# A nanobody against a cupin type-2 domain-containing protein

The starting design is a 121-residue nanobody that sits against loops and a neighbouring strand of its target, a cupin type-2 domain-containing protein. All structures and binding effects here are inferred by computation, not observed in experiments.

Target sequence: MRDFPEFMKSSLNRISSKEQNTKDIEGYFYNGADGSQMAFWTCHSDRISKKHTHEFVEYMVCVSGQYTVIMNDKEYVLNPGDEILIPKGTEQWGKCIAGTRTIHAFGGKRIHGESES

Starting nanobody: QVQLVESGGGVVQPGRSLRLSCAASGFTLSYANGGWYRQAPGKQRELVARILGIGGDKNYADSVKGRFTISRDNSKNTMYLQMNSLKPEDTAVYYCAALAFPPGRPLKEYWGQGTQVTVSS

This is the structural model for those sequences.
Amino acid sequence: MRDFPEFMKSSLNRISSKEQNTKDIEGYFYNGADGSQMAFWTCHSDRISKKHTHEFVEYMVCVSGQYTVIMNDKEYVLNPGDEILIPKGTEQWGKCIAGTRTIHAFGGKRIHGESES
Amino acid sequence: QVQLVESGGGVVQPGRSLRLSCAASGFTLSYANGGWYRQAPGKQRELVARILGIGGDKNYADSVKGRFTISRDNSKNTMYLQMNSLKPEDTAVYYCAALAFPPGRPLKEYWGQGTQVTVSS
């Protein structure tokens, strides 16, 4: 598995454990001036995310491994190079195998402060 | 030219307060996640506080939570660390930093030179 480049591995941009549901996921994010965000995740083990909904559109690309998106009771399997658009307000969750890497573009603020309840 | 300049360090007694300032030039601080790190002698540098560019959400190390407050004044392109109820274990060189992508410069962490804070009786 390829690691993140050194410039990306910054405590200033690391996604908090509270926003990732499991200790075996590592992520970093970048802010757009327009309020959008881009996130890079690596799942170090098989995992399942919690169900969630965004107040903005989400676009996702699988870079390596396999990520499955579940929405509206349907499964969408993403192999490397596959992409999916998740409309605003869609209840979703996902599962991935160990070593899966994904890139996400969010049309709004997905990553918040650590203390948020 | 990218620059981060800290000020406001000094020697104070336990229980007193200090306010650190970090003036940024060459990039817009509110577009970047910024923060304060500290390094005590013989220790690794540690993140003390972070402020996100978008929305201004804040994070703190457990050791300073409730005592330190990070803030940003976008009109002055300046970030602050208010340090209350200082303890001897807060003695360190404090650095401000930002993960920024200035025009014509690489995307990376940009750092100030550091300011010494010494808390002793």

Numbering runs sequentially along each chain, not by an antibody scheme, and every change is in the binder.

The binder gathers around the target loop from Ser10 to Arg14. Its Asn33 (CDR1) and Arg50 (CDR2) hydrogen-bond to the loop's backbone, while its Tyr37, Leu47, Leu99 and Glu109 surround the loop. Binder Leu52, Ile54 and Leu107 cover the target strand from Phe29 to Asn31, and binder Asp57 forms a salt bridge with Lys109 in the target's C-terminal tail.

## CDR2 and CDR1 at the target's loop and tail

Which direction does predicted binding move on changing arginine 50 to tyrosine? Sharply downward. Arg50 lies against target Leu12 and hydrogen-bonds to the backbone of Ser11, Leu12 and Arg14. Its guanidinium group can serve several carbonyl oxygens at once, which a hydroxyl on a rigid ring probably cannot imitate. The mutant has no reliable modelled placement, and the starting design remains the parent, meaning the best design so far, from which each mutant is made.

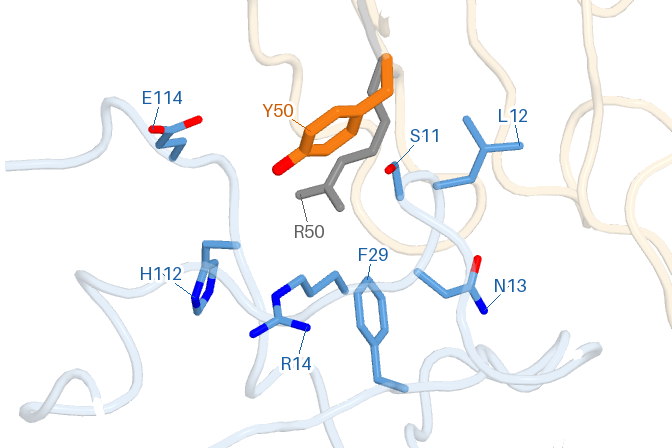
Arginine 50 to tyrosine, laid onto the parent's pose, with the old side chain gray, the new one orange, and target residues including Ser11, Leu12 and Arg14 blue. These views use one predicted model apiece and draw its polar contacts as dashes; the text counts only contacts that most of the models share.

Would changing arginine 50 to aspartate be expected to make binding worse or better? Far worse. Aspartate is short and negative, with no side-chain hydrogen to donate to the target backbone that Arg50 reaches. That mismatch may be why no convincing complex emerges, and the parent stays.

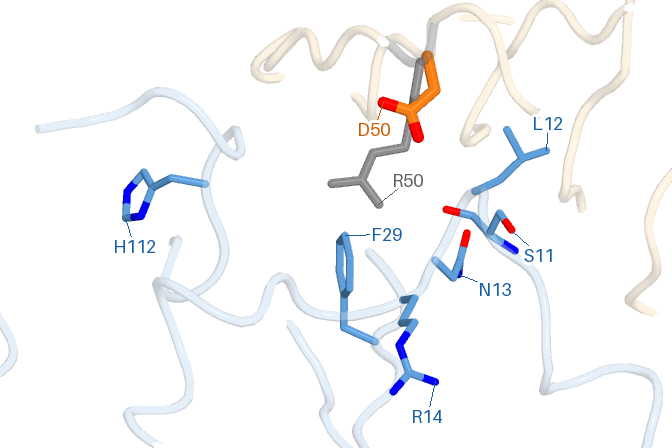
Arginine 50 to aspartate, laid onto the parent's pose beside target Ser11, Leu12 and Arg14.

Would swapping the parent for the glycine 55 to serine mutant improve predicted binding? Yes, a large improvement. Gly55 only grazes target Lys109, whereas Ser55 rests against it. A small polar side chain plausibly fills space beside the lysine while leaving it available to binder Asp57. Serine may also steady CDR2, since it allows fewer backbone shapes than glycine. This mutant becomes the parent.

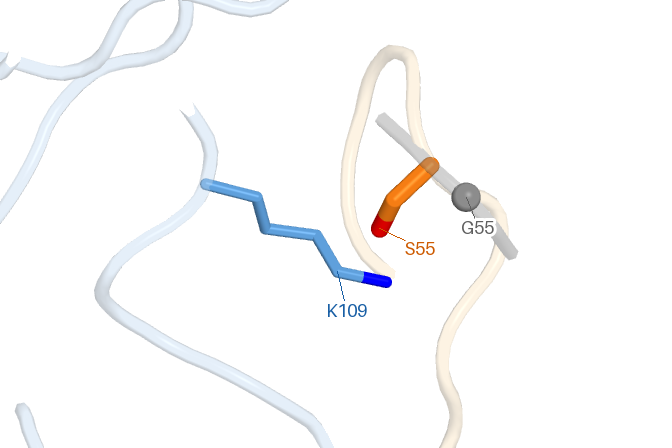
Glycine 55 to serine, beside target Lys109.

Does changing arginine 50 to methionine together with glutamate 109 to glutamine give the target a stronger predicted partner? No, a far weaker one. Methionine keeps a long, flexible chain but cannot reproduce arginine's hydrogen bonds to the target loop. Glutamine removes the charge from a side chain that hydrogen-bonds to target Ser10. The mutant cannot be placed with confidence, and neither change is kept. Losing Arg50 could be explanation enough, but the two effects are not separated.

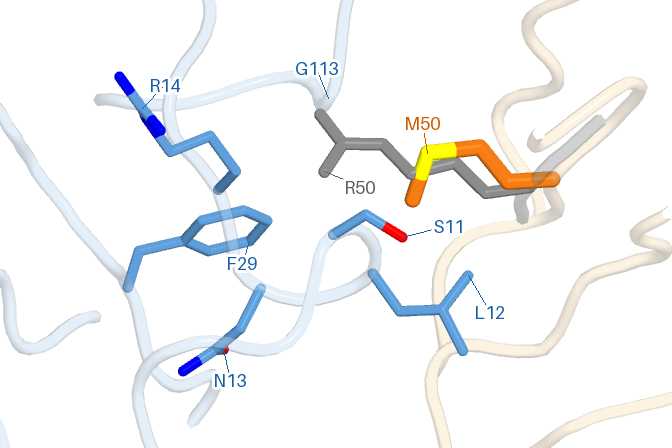
Arginine 50 to methionine, near target Ser11, Leu12, Arg14 and Phe29.

Is asparagine 33 to leucine a predicted upgrade over the parent? No, it is a steep downgrade. Binder Asn33 hydrogen-bonds to the backbone of target Leu12 and to target Asn13 and Asn31, tying the loop and strand into one binding site. Leucine is similar in size but nonpolar, and it yields no dependable pose. Filling the space is apparently not enough, so Asn33 stays.

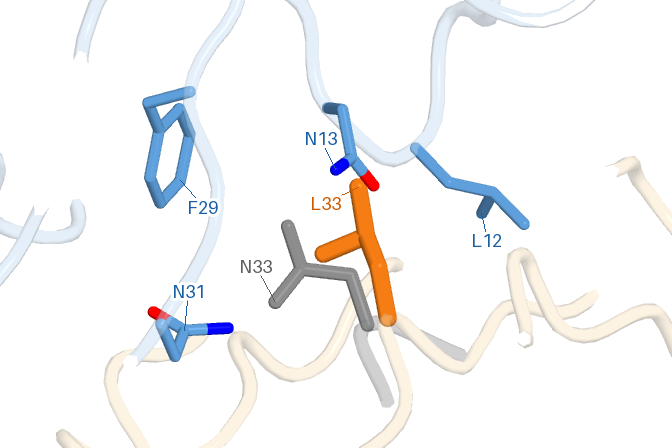
Asparagine 33 to leucine, laid onto the parent's pose among target Leu12, Asn13, Phe29 and Asn31.

## CDR2 along the tail and strand

Which way does computed binding move with asparagine 59 to arginine? A long way downward. Asn59 makes only glancing contact with target Gly113 and Glu114. A positive charge near that glutamate might look attractive, yet the mutant finds no credible placement and is set aside. The parent's light contacts do not explain so large a loss.

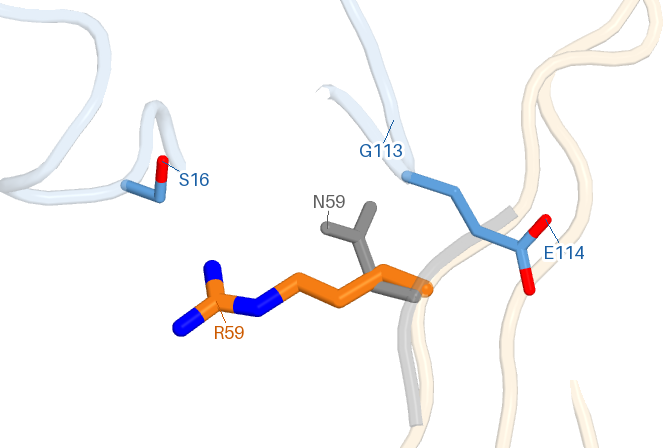
Asparagine 59 to arginine, near target Ser16, Gly113 and Glu114.

Would glycine 53 to histidine make the modelled binding worse or better? Much worse. Gly53 scarcely meets target Asn31, while His53 presses against it and hydrogen-bonds to its backbone. However, binder Asn33 loses its own hydrogen bond to that asparagine and its packing against target Asn13. The ring seems to gain its contacts by disturbing more valuable ones, and the parent keeps its glycine.

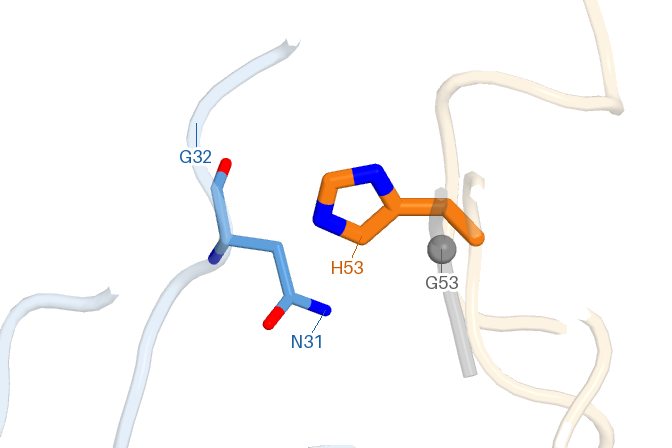
Glycine 53 to histidine, beside target Asn31 and Gly32.

Would replacing the parent with the asparagine 59 to lysine mutant improve expected binding? No, a major setback. Where Asn59 brushes target Gly113 and Glu114, lysine, like arginine, leaves no trustworthy complex to inspect. The shared result suggests that a long, positive side chain is unwelcome here, though length and charge cannot be told apart. Asn59 stays.

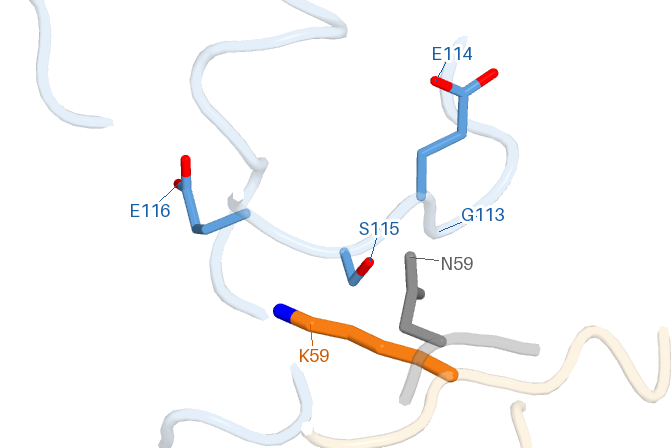
Asparagine 59 to lysine, alongside target Gly113, Glu114, Ser115 and Glu116.

Is aspartate 57 to threonine predicted to give the target a stronger partner than the parent? No, a much weaker one. Asp57 pairs with the positive charge of target Lys109, and it also lies against target Gly113 and hydrogen-bonds to its backbone. Neutral threonine cannot form the salt bridge, and the mutant has no well-defined pose. The carboxylate probably anchors the target's tail, and it is retained.

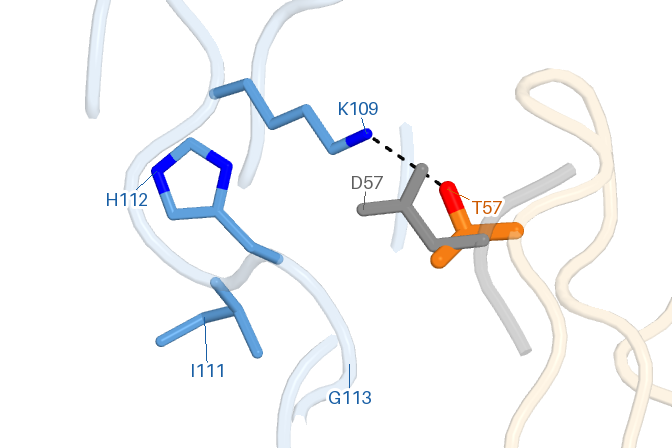
Aspartate 57 to threonine, near target Lys109, His112 and Gly113.

## CDR1 and neighbouring CDR2 contacts

Is asparagine 33 to serine an upgrade in computed binding? No, it is a large downgrade. Ser33 still hydrogen-bonds to target Asn13 but gives up the parent's links to target Leu12 and Asn31, presumably because it is too short to span them. The wider interface shifts too. Binder Tyr37, Arg50 and Ser55 gain contacts with target Ser11, Phe29 and Asn31, respectively, while binder Asp57 lets go of target Gly113 and binder Lys58 loses its backbone bond to target Glu114. The gains do not appear to cover the losses, and the parent stands.

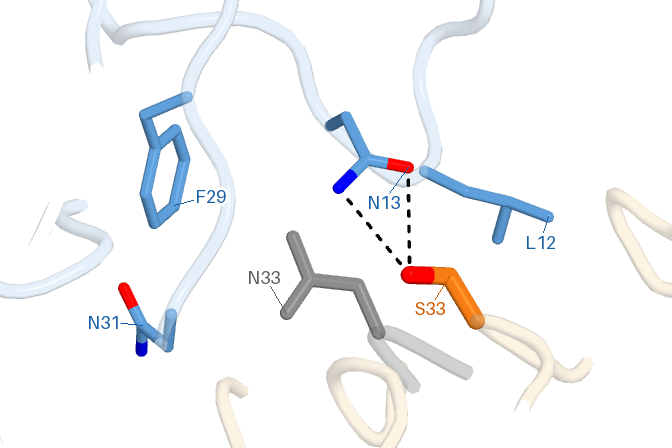
Asparagine 33 to serine, among target Leu12, Asn13, Phe29 and Asn31.

In which direction does tyrosine 31 to threonine move predicted binding? Downward. Binder Tyr31 only skims target Asn31, and threonine makes no lasting contact with the target. Binder Asn33 also stops packing against target Asn13, so the aromatic ring may help indirectly by keeping CDR1 in position. The tyrosine stays.

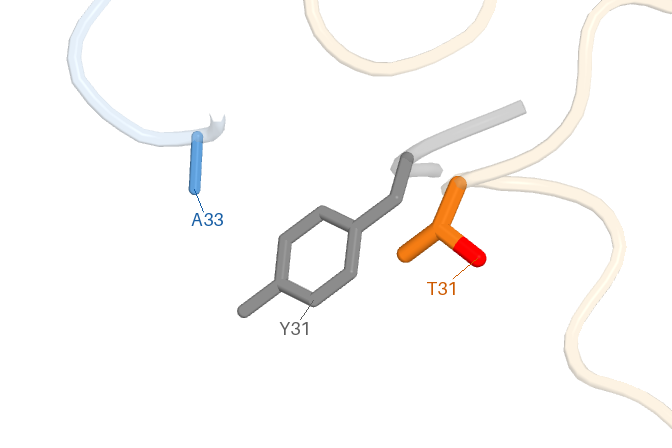
Tyrosine 31 to threonine, near target Ala33.

Would changing glycine 34 to serine along with lysine 58 to serine make predicted binding worse or better? Better. Position 34 is only just in touch with target Leu12, before and after. Ser58 keeps the backbone-to-backbone hydrogen bond that Lys58 makes with target Glu114, extends that pairing to target Ser115, and bonds to the Ser115 backbone through its side chain. Binder Asp57 also gains contacts with target Glu116 and Ser117, and binder Leu99 with target Ser10. A longer grip on the tail is a plausible explanation, but neither change is tested alone, so neither can take the credit. Both enter the new parent.

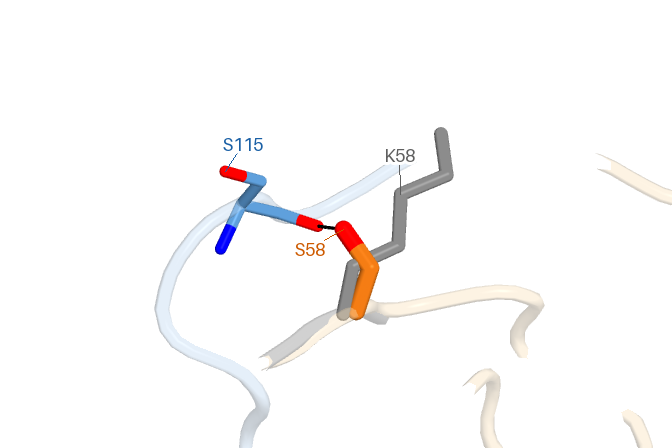
Lysine 58 to serine, beside target Ser115.

## Around target Leu12 and the adjoining strand

Would trading this parent for the arginine 50 to phenylalanine mutant improve modelled binding? No, a severe setback. Phenylalanine could in principle lie against target Leu12, but it has no polar group to replace arginine's bonds to the loop backbone. As with tyrosine, aspartate and methionine, no reliable complex appears, which points to a need for arginine's reach and hydrogen-bond donors together. The parent is unchanged.

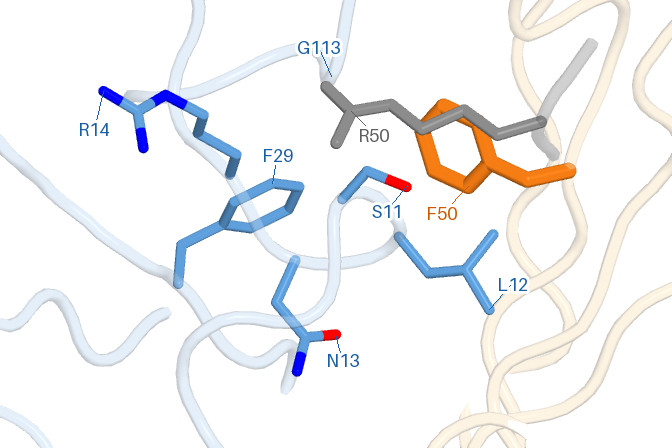
Arginine 50 to phenylalanine, near target Ser11, Leu12, Arg14 and Phe29.

Should asparagine 33 to threonine be expected to give the target a stronger partner? No, a far weaker one. Threonine is polar, but its short, branched side chain is unlikely to bridge target Leu12, Asn13 and Asn31 as the amide does. Its placement on the target is unresolved, and Asn33 remains. Taken with serine, the result suggests that a hydroxyl is a poor substitute here.

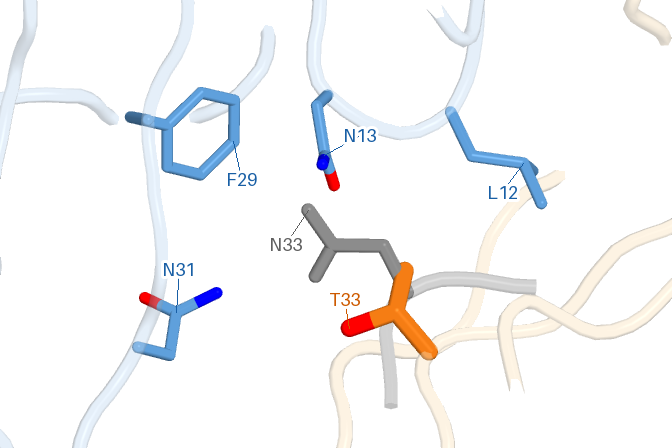
Asparagine 33 to threonine, among target Leu12, Asn13, Phe29 and Asn31.

Is asparagine 33 to valine, combined with glutamate 109 to glutamine, a predicted upgrade? No, it is a heavy downgrade. Valine's side chain cannot make the hydrogen bonds that Asn33 offers the target's loop and strand, and glutamine neutralizes the binder's partner for target Ser10. No convincing pose results, and both changes are dropped. The other position 33 mutants make valine the likely cause, leaving the effect of glutamine alone unknown.

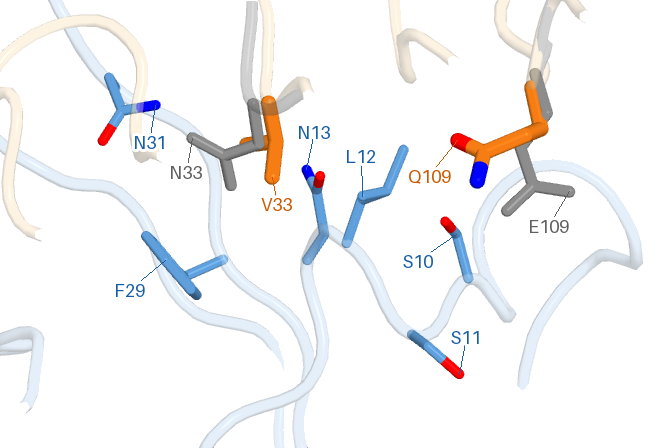
Asparagine 33 to valine and glutamate 109 to glutamine, laid onto the parent's pose near target Ser10, Leu12, Asn13 and Asn31.

Which way does expected binding go with glycine 53 to asparagine? Steeply downward. Asn53 turns glycine's faint contact with target Asn31 into hydrogen bonding. Yet binder Asn33 loses its bond to that residue and its packing against target Asn13, just as with histidine, and binder Ile54 comes away from target Gly32. Glycine stays, and its value probably lies in the room or backbone shape it gives its neighbours.

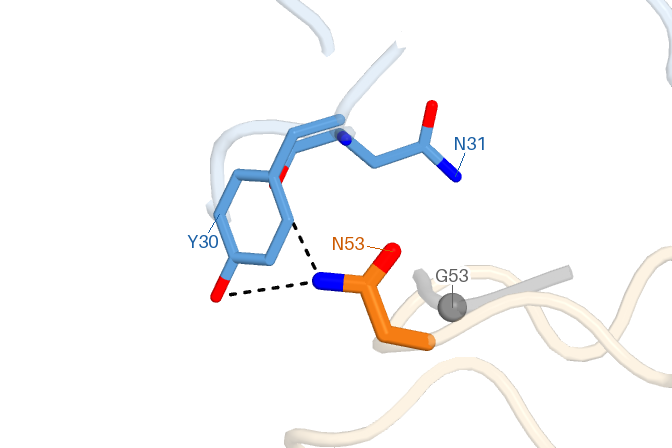
Glycine 53 to asparagine, beside target Tyr30 and Asn31.

Would leucine 99 to valine make computed binding worse or better? Better. In the parent, this CDR3 leucine touches target Ser10, Asn13 and Tyr30, whereas the shorter valine settles against Leu12 and Asn13. Binder Glu109 moves its packing from target Ser10 to Leu12, and binder Tyr37 gains contact with target Ser11, although binder Ile54 leaves target Asn31. A smaller hydrophobic side chain may let the target loop seat more snugly. This mutant becomes the parent.

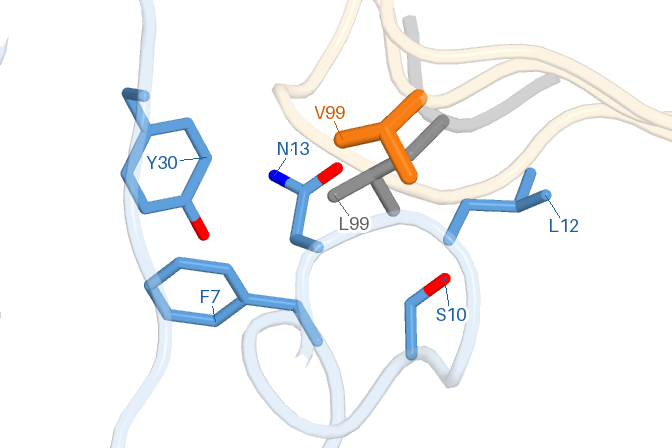
Leucine 99 to valine, among target Phe7, Ser10, Leu12, Asn13 and Tyr30.

Would exchanging the parent for a mutant with tyrosine 31 to glutamine and leucine 52 to phenylalanine improve predicted binding? No, a large setback. Binder Tyr31 rests on target Ala33 in this parent, but glutamine holds no steady contact. Phe52 keeps leucine's contact with target Phe29 and loses the one with target His112. Binder Asn33 also stops packing against target Asn13, while binder Arg50 and Ser55 lose hydrogen bonds to target Ser16 and Ser117, respectively. Removing one ring and adding another may unsettle both CDRs, but the blame cannot be divided. Neither change is kept.

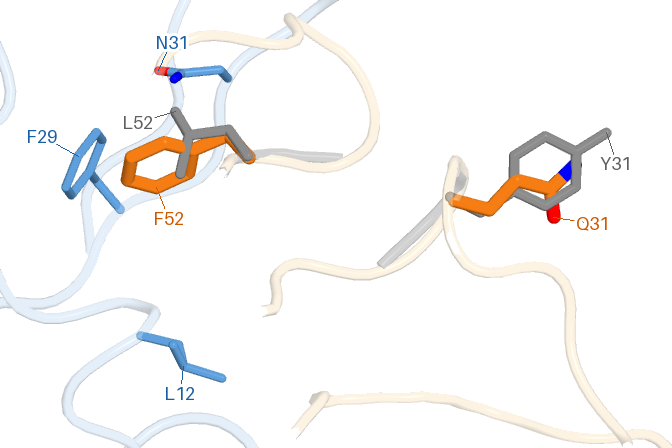
Tyrosine 31 to glutamine and leucine 52 to phenylalanine, with the parent laid onto the mutant's pose near target Leu12, Phe29 and Asn31.

## The interface as a whole

The best design of the series carries glycine 34 to serine, glycine 55 to serine, lysine 58 to serine and leucine 99 to valine. It is predicted to bind far better than the start, and its interface is modelled with confidence.

Final nanobody: QVQLVESGGGVVQPGRSLRLSCAASGFTLSYANSGWYRQAPGKQRELVARILGISGDSNYADSVKGRFTISRDNSKNTMYLQMNSLKPEDTAVYYCAAVAFPPGRPLKEYWGQGTQVTVSS

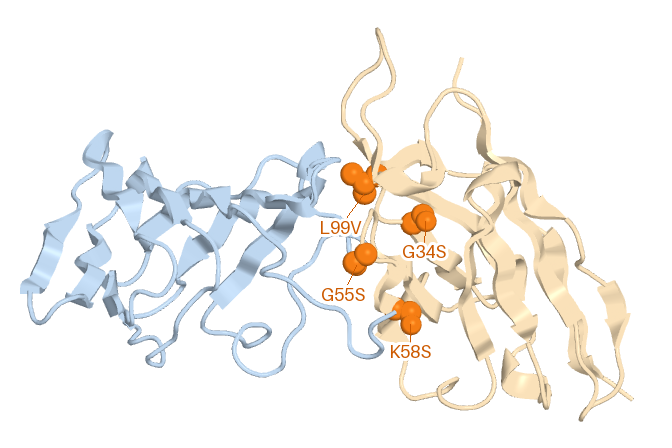
The whole final complex, with the target pale blue, the binder pale orange, and the side chains that differ from the start as orange spheres.

At the target's Leu12 loop, the predictions favor precise hydrogen bonding surrounded by close packing. The binder's Arg50 supplies long-reaching donors for the loop backbone, and its Asn33 supplies an amide that links loop to strand. Around them, compact valine is preferred to leucine at position 99. Binder Tyr37, Leu47, Leu52, Ile54, Leu107 and Glu109 complete this surface, though none is tested on its own.

Along the target's tail, the predictions favor a negative charge at binder position 57, facing target Lys109, with a small serine at 55. Serine at 58, whose backbone pairs with target Glu114 and Ser115, is favored in combination with serine at 34.

They weigh against replacing the binder's Arg50, Asn33 or Asp57, removing its aromatic ring at 31, or placing a long, positive side chain at 59. They also favor leaving glycine at 53, where larger residues gain contacts of their own while Asn33 loses some of its hold on the target.